A binder to helices that mix oily and charged side chains has two chemical jobs. It must cover leucines, alanines and aromatic rings, and it must accommodate nearby glutamates and basic residues, which are costly to strip of water unless they find polar partners. The Protein MON2 homolog from Obtectomera, possibly represented here by a single domain, posed this problem to an antibody Fv.

Target sequence: MSALSAMLSRVFESSKNLDNVALHHLIDALCKLSNEAMELAYSNREPSLFAVAKLLETGLANMHRIEVMWRPITNHLLEVCQHPHIRMREWGVEAITYLVQAAFQYHHNNPHLVTEVCMNYVI

Starting Fv: VH: EVQLQQSGPELVKPGASVKISCKASGYSFIIYKLHWVKQSHGKSLEWVGYTDPSLGIAGYNQKFKSKATLTLDNSSRTAYMELRSLTSEDSAVYYCVRSHVLKSARGFDYWGQGTTLTVSS VL: DIKMTQSPSSMYASLGERVTITCKASQGISDYLSWFQQKPGKSPKTLIYRASSLFDGVPSRFSGSGSGQDYSLTISSLEYEDMGIYYCLQDYKKPATFGAGTKLELK

The predicted pose of the binder on its target:
């Protein structure tokens, strides 16, 4: 985990430079890692929140292409919000909330774009 | 390696202003807040406030709102604290410290080396 | 503001002893409590976050416990390098507030 965490951290620092296909692969890999952590949290008491944190970081680094990354990241975070473990739920809720706030800050001159992507949570 | 490198010690006269810097390296700048903490007489610690790089805001302890101005330069990965109308009560060591933007994550995790401010006539 | 009352203000202990330092919040802080160690002339070092989680590289002889308003830091077997001042911090509500510190000295 420590060696993998260091490798993934270096990738996330430059994720804004990835093309859309590579970005989707990165997000998919993080979602799979997060799913493994959620499965361990069902059977254990010590969930890893590394993948959730890196999904948030990836979203923040790619606000310029919010339409590309928003659904895959937020769909997964919604699953985290429904996890029976309280710490997973806290992270999921905080991550989505913070991501929405940052989207409005980044797109302050076109909030309609952010409002459109946020409508997905209501449905 | 995470590093928070603060500017050097300051010796200033009462009534002046000073600007202290904290340069971050070794981590993803956009996912961490930078906080400022005052330590008086080597013991008493007080939270001054923070800057948030992704939301572009600063938050303040009300006690320090008229004394301090907190700013952030994302391009240079540097946080600044300006202290104005200095008095001897402002003499302290000031730390920058980071925390994750999510409150439920780790709290204050890495501290700068501190900046000693001496306000002397 | 949430007041953090830290006890004792100072103490002496022998090598190998179990040491407990306490921190009481004026209201519930939902485990948003951290512990720091500060040695003379140095910046604080994080020991514990979220009341009981051990920060990276901190020796396992350190542990945190408590909930609600009442929290403790325990050193299971005191070592020479553990001398210094220990602080708690709540970051549940703004402003974040620190305890007054506990100075730990060897007998």
């Amino acid at each position: 985990m420590s060696a993998l965490s260091a490798m993934l951290s270096r990738v996330f620092e430059s994720s804004k430079n990835l093309d859309n296909v590579a970005l989707h692969h990165l997000i998919d890999a993080l979602c799979k890692l997060s799913n493994e952590a959620m499965e361990l949290a069902y059977s254990n008491r010590e969930p890893s929140l590394f993948a959730v944190a890196k999904l948030l970081e990836t979203g923040l680094a790619n606000m310029h292409r919010i339409e590309v990354m928003w659904r895959p990241i937020t769909n997964h975070l919604l699953e985290v919000c429904q996890h029976p473990h309280i710490r997973m739920r806290e992270w999921g809720v905080e991550a989505i909330t913070y991501l929405v706030q940052a989207a409005f800050q980044y797109h302050h001159n076109n909030p309609h774009l952010v409002t459109e992507v946020c409508m997905n949570y209501v449905i | 390696e995470v590093q928070l490198q603060q500017s050097g010690p300051e010796l200033v006269k009462p009534g002046a202003s000073v600007k202290i810097s904290c340069k971050a390296s070794g981590y993803s700048f956009i996912i961490y807040k930078l906080h400022w903490v005052k330590q008086s007489h080597g013991k008493s610690l007080e939270w001054v406030g923070y800057t948030d790089p992704s939301l572009g805001i600063a938050g303040y302890n009300q006690k320090f709102k008229s004394k301090a101005t907190l700013t952030l330069d994302n391009s240079s990965r540097t946080a600044y604290m300006e202290l104005r109308s200095l008095t001897s009560e402002d003499s302290a060591v000031y730390y920058c410290v980071r925390s994750h933007v999510l409150k439920s994550a780790r709290g204050f995790d890495y501290w700068g080396q501190g900046t000693t401010l001496t306000v002397s006539s | 503001d949430i007041k953090m009352t830290q006890s004792p203000s100072s103490m002496y202990a022998s090598l190998g002893e179990r040491v407990t330092i306490t921190c009481k919040a004026s209201q519930g802080i939902s485990d948003y409590l951290s512990w720091f160690q500060q040695k003379p002339g140095k910046s604080p070092k994080t020991l514990i976050y979220r009341a009981s989680s051990l920060f990276d590289g901190v020796p396992s002889r350190f542990s945190g416990s408590g909930s609600g308003q009442d929290y403790s830091l325990t050193i299971s077997s005191l070592e020479y390098e553990d001398m210094g001042i220990y602080y708690c911090l709540q970051d549940y509500k703004k402003p974040a507030t620190f305890g007054a510190g506990t100075k730990l000295e060897l007998k």

All structures and outcomes here were computed, and none was checked by experiment. Numbering runs sequentially along each chain rather than by an antibody convention. Binder residues are marked heavy or light, and unmarked ones belong to the target. At each step a script made one or two swaps in the working design, the best so far, and the variant was compared with it.

## Step 1: heavy V101G

Heavy V101, in CDR-H3, rested against the ring of target Y98. Changing it to glycine removed its side chain.

The modelled interface deteriorated, and valine stayed. Glycine only grazed E94 and Y98, while heavy S54 traded its packing on Y98 for a hydrogen bond. The loss of nonpolar cover on the ring was the likely cost, perhaps along with a floppier loop.

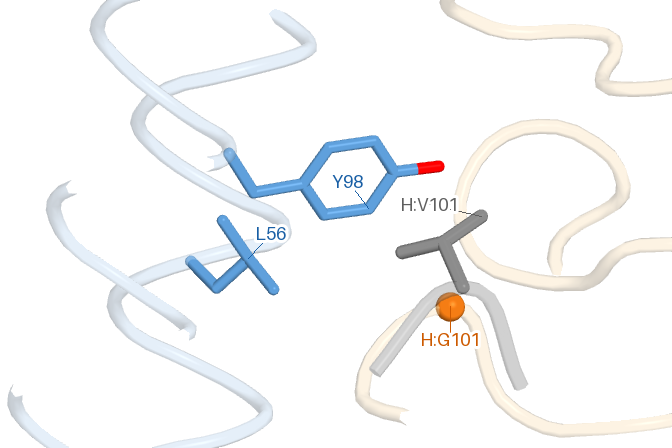
Heavy V101G is shown with target L56 and Y98, with the old side chain in gray, the new residue in orange and the target's residues in blue. Throughout, dashed lines are the polar contacts of just the one model drawn; the text counts only contacts that most of the models share.

## Step 2: heavy S28D + L55A

In CDR-H1, heavy S28 touched E57 and hydrogen-bonded to it. In CDR-H2, heavy L55 lay across Y98, Q101 and A102.

The pair was computed to be strongly unfavorable and was dropped. The variant could not be placed reliably on the target. Aspartate might have been repelled by E57, and alanine could hardly have covered what leucine did, but the blame could not be divided between them.

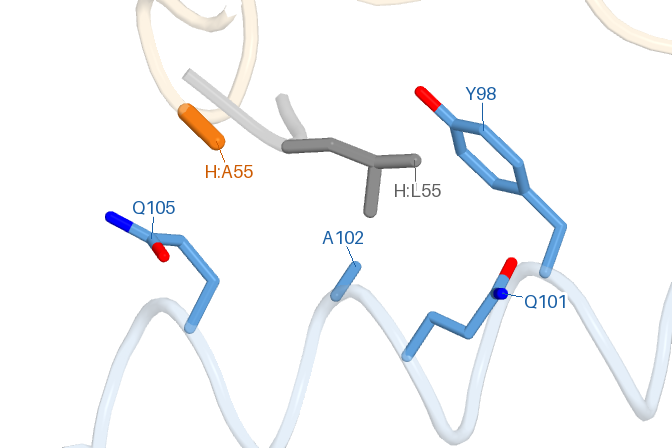
Heavy L55A is shown with target Y98, Q101, A102 and Q105, the variant overlaid on the earlier design's pose.

## Step 3: light R50Y

Light R50, in CDR-L2, formed a salt bridge with E90 while sitting near the positive charge of R87.

With tyrosine there, predicted binding was essentially unchanged, so arginine was kept. The ring leaned on R87, the backbone of heavy S104 gained a hydrogen bond to that residue, and heavy S28 stopped packing against E57. Giving up an attraction and a repulsion together may have been an even trade.

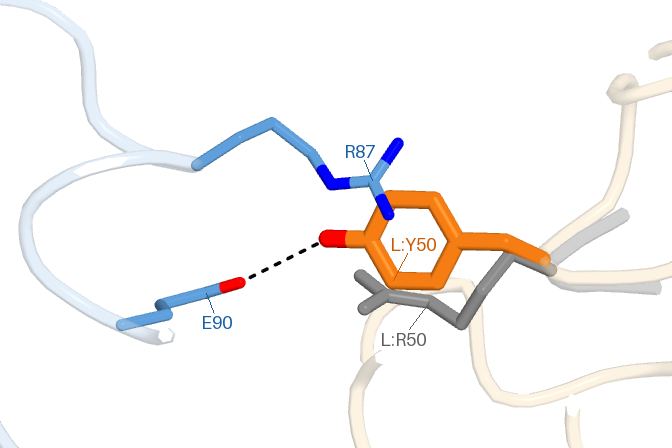
Light R50Y is shown beside target R87 and E90.

## Step 4: heavy L55G + S104F

This step took away the side chain with which heavy L55 covered Y98, Q101 and A102. It also replaced heavy S104 in CDR-H3, whose hydroxyl hydrogen-bonded to E94 and whose backbone bonded to W91 and E94.

The variant was far inferior by the score and was discarded. Glycine merely brushed Q105, which heavy I57 now contacted. Phenylalanine pressed against E90, W91 and E94 and kept the backbone bond to E94, but had no hydroxyl to offer. Uncovering Y98 and setting a greasy ring between carboxylates were both plausible costs.

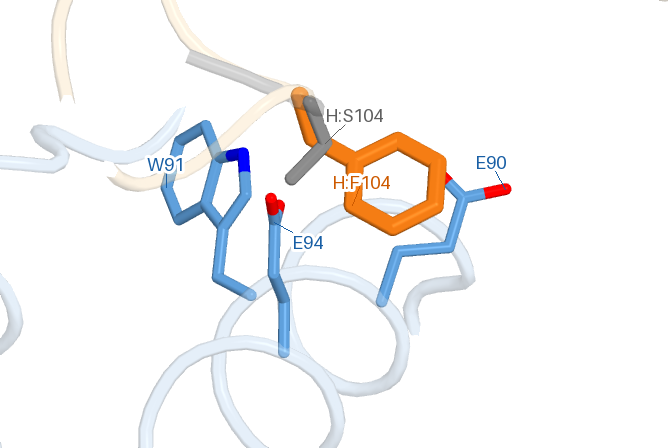
Heavy S104F is shown among target E90, W91 and E94.

## Step 5: heavy L102S

Heavy L102, in CDR-H3, reached into a largely nonpolar patch formed by L56, W91, E94, A95 and Y98.

Serine was predicted to be severely deleterious, and leucine remained. No dependable binding pose emerged. Since this was a lone swap, it suggested that the leucine anchored the complex, filling a space that a short polar side chain could not.

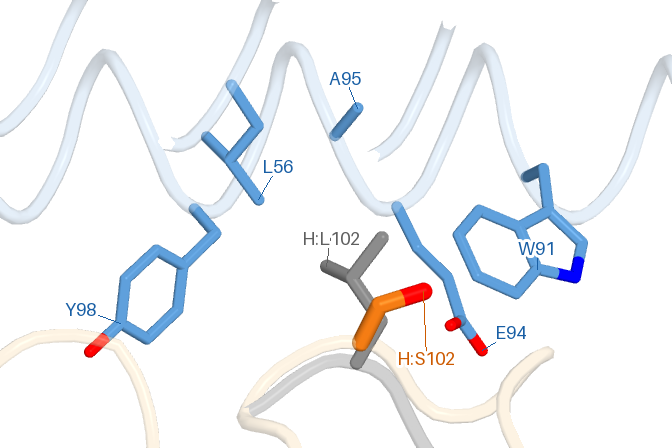
Heavy L102S is shown with target L56, W91, E94, A95 and Y98, the variant superimposed on the earlier design's pose.

## Step 6: light S53Q

Light S53, in CDR-L2, made only glancing contact with R87. Glutamine offered a longer polar side chain.

The swap was predicted to be neutral and was not adopted. Glutamine found no lasting partner, and the salt bridge from light R50 to E90 disappeared. As in step 3, that bridge appeared dispensable, perhaps because water competes well for charges at an interface's edge.

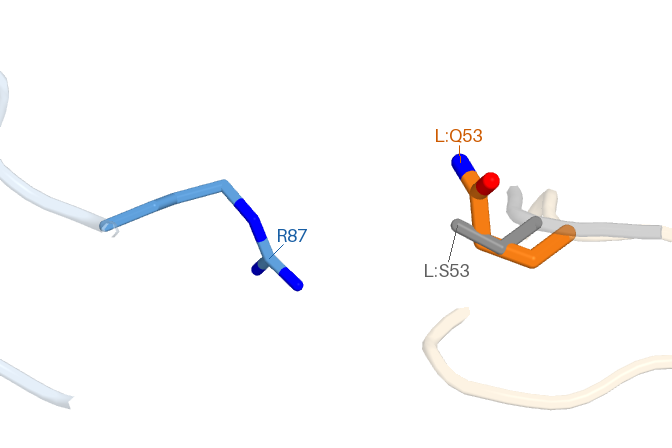
Light S53Q is shown near target R87.

## Step 7: heavy I31L

Heavy I31, in CDR-H1, lay against E57. Leucine has the same size but branches one carbon farther from the backbone.

The modelled interface improved, and heavy L31 entered the working design. It contacted A53 and L56 as well as E57. Heavy S28 exchanged its packing on E57 for an added hydrogen bond to K54, and heavy S104 settled against E90. Shape probably explained the gain, with leucine reaching nonpolar surface that isoleucine had missed.

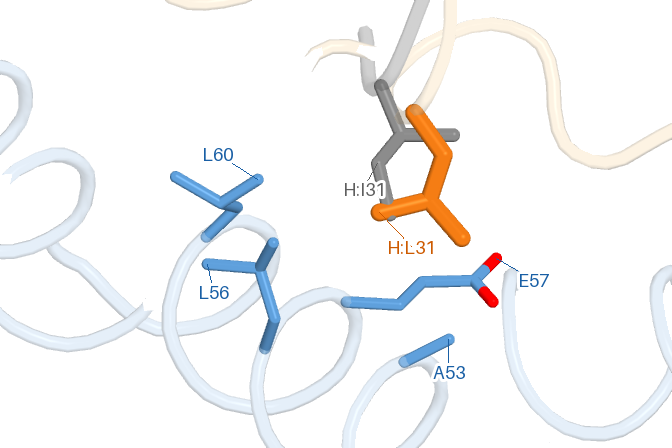
Heavy I31L is shown with target A53, L56, E57 and L60.

## Step 8: heavy S28T + S104L

Heavy S28 now hydrogen-bonded to both K54 and E57. Heavy S104 touched E90 and held E94 through its side chain and backbone.

Predicted binding was sharply reduced, and neither swap was kept. The modelling gave no trustworthy pose. Threonine preserved a hydroxyl whereas leucine brought nonpolar bulk to an acidic spot, making heavy L104 the more natural suspect, though it was not tested alone.

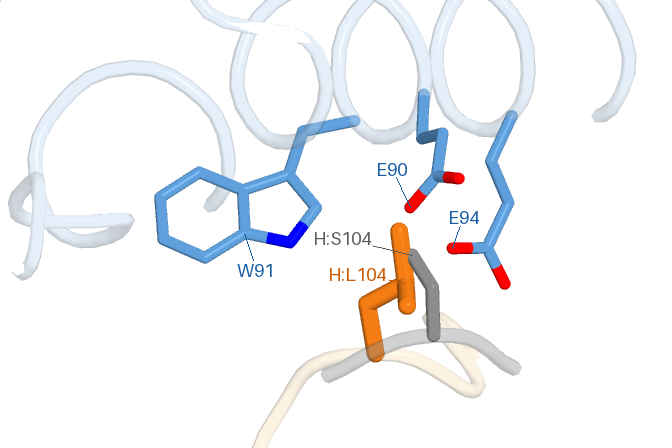
Heavy S104L is shown with target E90, W91 and E94.

## Step 9: heavy S28R + S104N

The same serines, heavy S28 beside K54 and E57 and heavy S104 beside E90 and E94, were exchanged for larger polar residues.

This combination was computed to be highly unfavorable, so both serines stayed. Its position on the target was again uncertain. Arginine could have been repelled by K54, or asparagine could have been too large for its site. Keeping both positions polar was not enough.

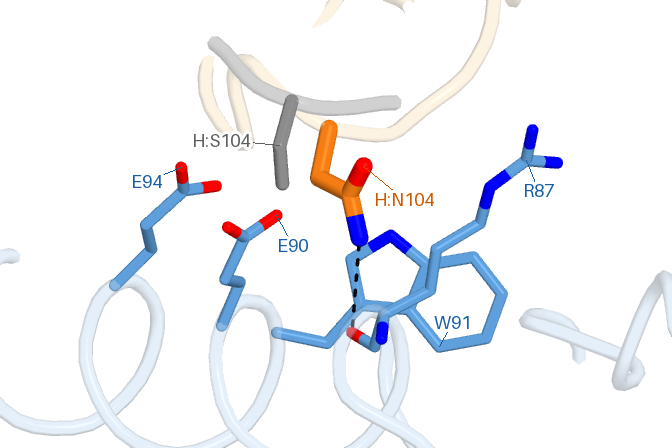
Heavy S104N is shown with target R87, E90, W91 and E94.

## Step 10: light Y32I

Light Y32, in CDR-L1, just skimmed E94. Isoleucine removed both its ring and its hydroxyl.

The modelled interface neither improved nor deteriorated appreciably, and tyrosine was retained. Isoleucine made no consistent contact with the target, which suggested that the position contributed little directly.

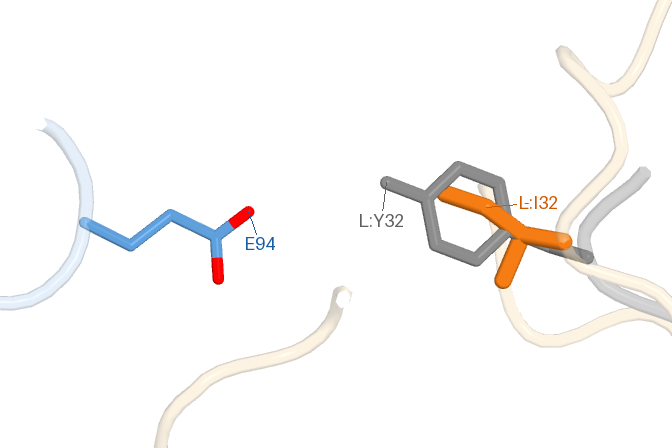
Light Y32I is shown near target E94.

## Step 11: heavy G56K

Heavy G56, in CDR-H2, had no persistent contact with the target. Lysine added a long, flexible side chain with a charged tip.

This swap was predicted to be beneficial and was carried forward. Lysine lay against Q105, while heavy S54 lost a contact with L60. No salt bridge appeared, so the gain probably came from extending the contact surface, or from a loop made less flexible by losing its glycine.

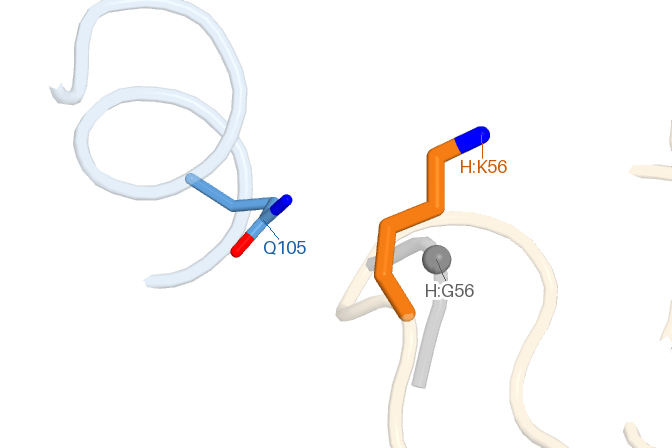
Heavy G56K is shown beside target Q105.

## Step 12: heavy S104H

Heavy S104, still touching E90 and hydrogen-bonded to E94, was this time changed alone.

The modelled interface deteriorated greatly, and the working design kept serine. Histidine nonetheless packed against E90 and W91, preserved the bonds to E94 and added a backbone bond to W91, while heavy I30 lost contact with E57. These contacts did not explain so large a drop. Every replacement tried here was bigger than serine, so crowding was a reasonable inference, though only this step isolated the position.

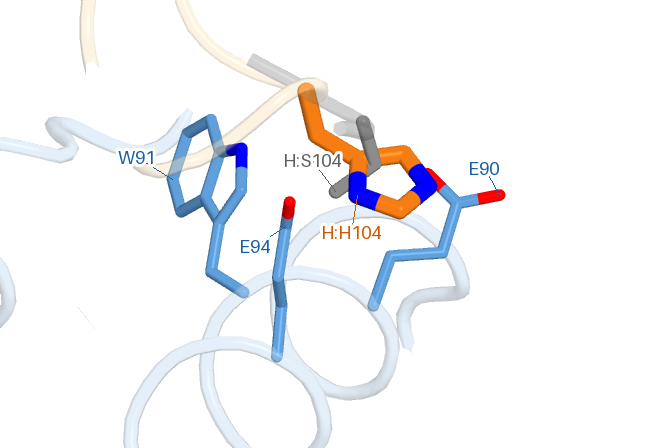
Heavy S104H is shown among target E90, W91 and E94.

## Step 13: heavy S54N + H100F

Heavy S54, in CDR-H2, sat against Y98, and heavy H100, in CDR-H3, sat against L49.

The variant was superior by the score, and both swaps joined the working design. Asparagine contacted L60 and Y98 and hydrogen-bonded to the tyrosine. Phenylalanine covered L49 and A53. Nearby, heavy A105 gained contacts with L49 and W91, and heavy R106 with L49. A longer polar group at Y98 and a more hydrophobic ring at L49 both made chemical sense, but neither could be credited alone.

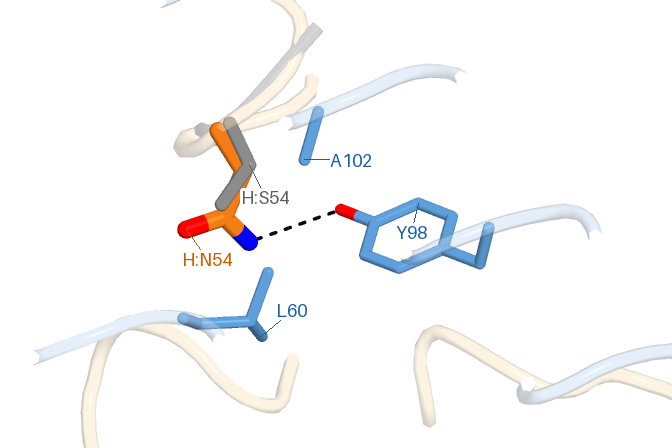
Heavy S54N is shown with target L60, Y98 and A102.

## Step 14: light D31Q

Light D31, in CDR-L1, formed a salt bridge with R87. Glutamine kept the position polar but removed its charge.

Predicted binding stayed about level, and aspartate was left in place. Glutamine made only faint contact with R87, so this ion pair, too, seemed to add little.

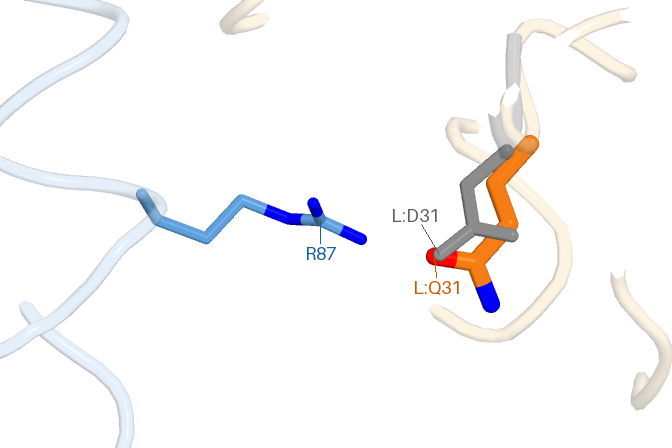
Light D31Q is shown beside target R87.

## What the target asked of a binder

The best design overall came from step 13 and carried heavy I31L + S54N + G56K + H100F. It had a confidently modelled interface and was far superior to the starting Fv by the score.

Final Fv: VH: EVQLQQSGPELVKPGASVKISCKASGYSFILYKLHWVKQSHGKSLEWVGYTDPNLKIAGYNQKFKSKATLTLDNSSRTAYMELRSLTSEDSAVYYCVRSFVLKSARGFDYWGQGTTLTVSS VL: DIKMTQSPSSMYASLGERVTITCKASQGISDYLSWFQQKPGKSPKTLIYRASSLFDGVPSRFSGSGSGQDYSLTISSLEYEDMGIYYCLQDYKKPATFGAGTKLELK

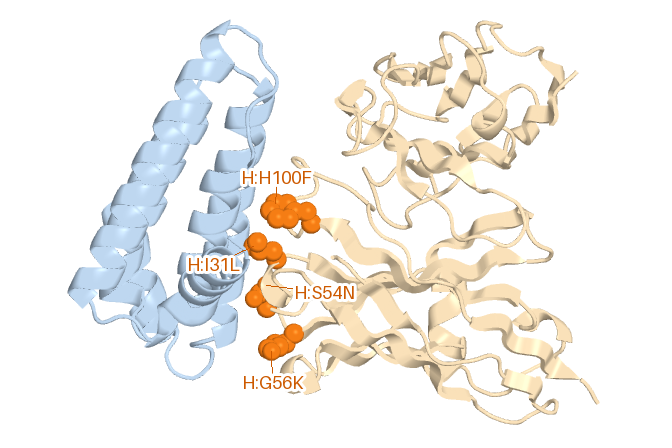
The whole final complex is shown with the target in pale blue, the binder in pale orange and the side chains that differ from the start as orange spheres.

The predictions favored a heavy-chain interface built on well-fitted nonpolar side chains: heavy L102 against L56 and A95, heavy V101 on Y98, and heavy L31 across A53, L56 and E57. Heavy L55 over Y98, Q101 and A102 and heavy F100 over L49 and A53 fitted that pattern, although each was changed only in paired swaps.

Among polar residues, the predictions favored a small serine at heavy 104 to bond with E94, and a long side chain at heavy 56 to reach Q105. The best design also offered hydrogen bonds to Y98 from heavy D52 and N54, and to K54 and E57 from heavy S28, without those bonds being tested separately.

The light-chain swaps near R87, E90 and E94 made little computed difference, even when they broke salt bridges. What the predictions argued against was stripping down the hydrophobic side chains around L56 and Y98, or enlarging heavy S104, even with a residue that kept its hydrogen bonds.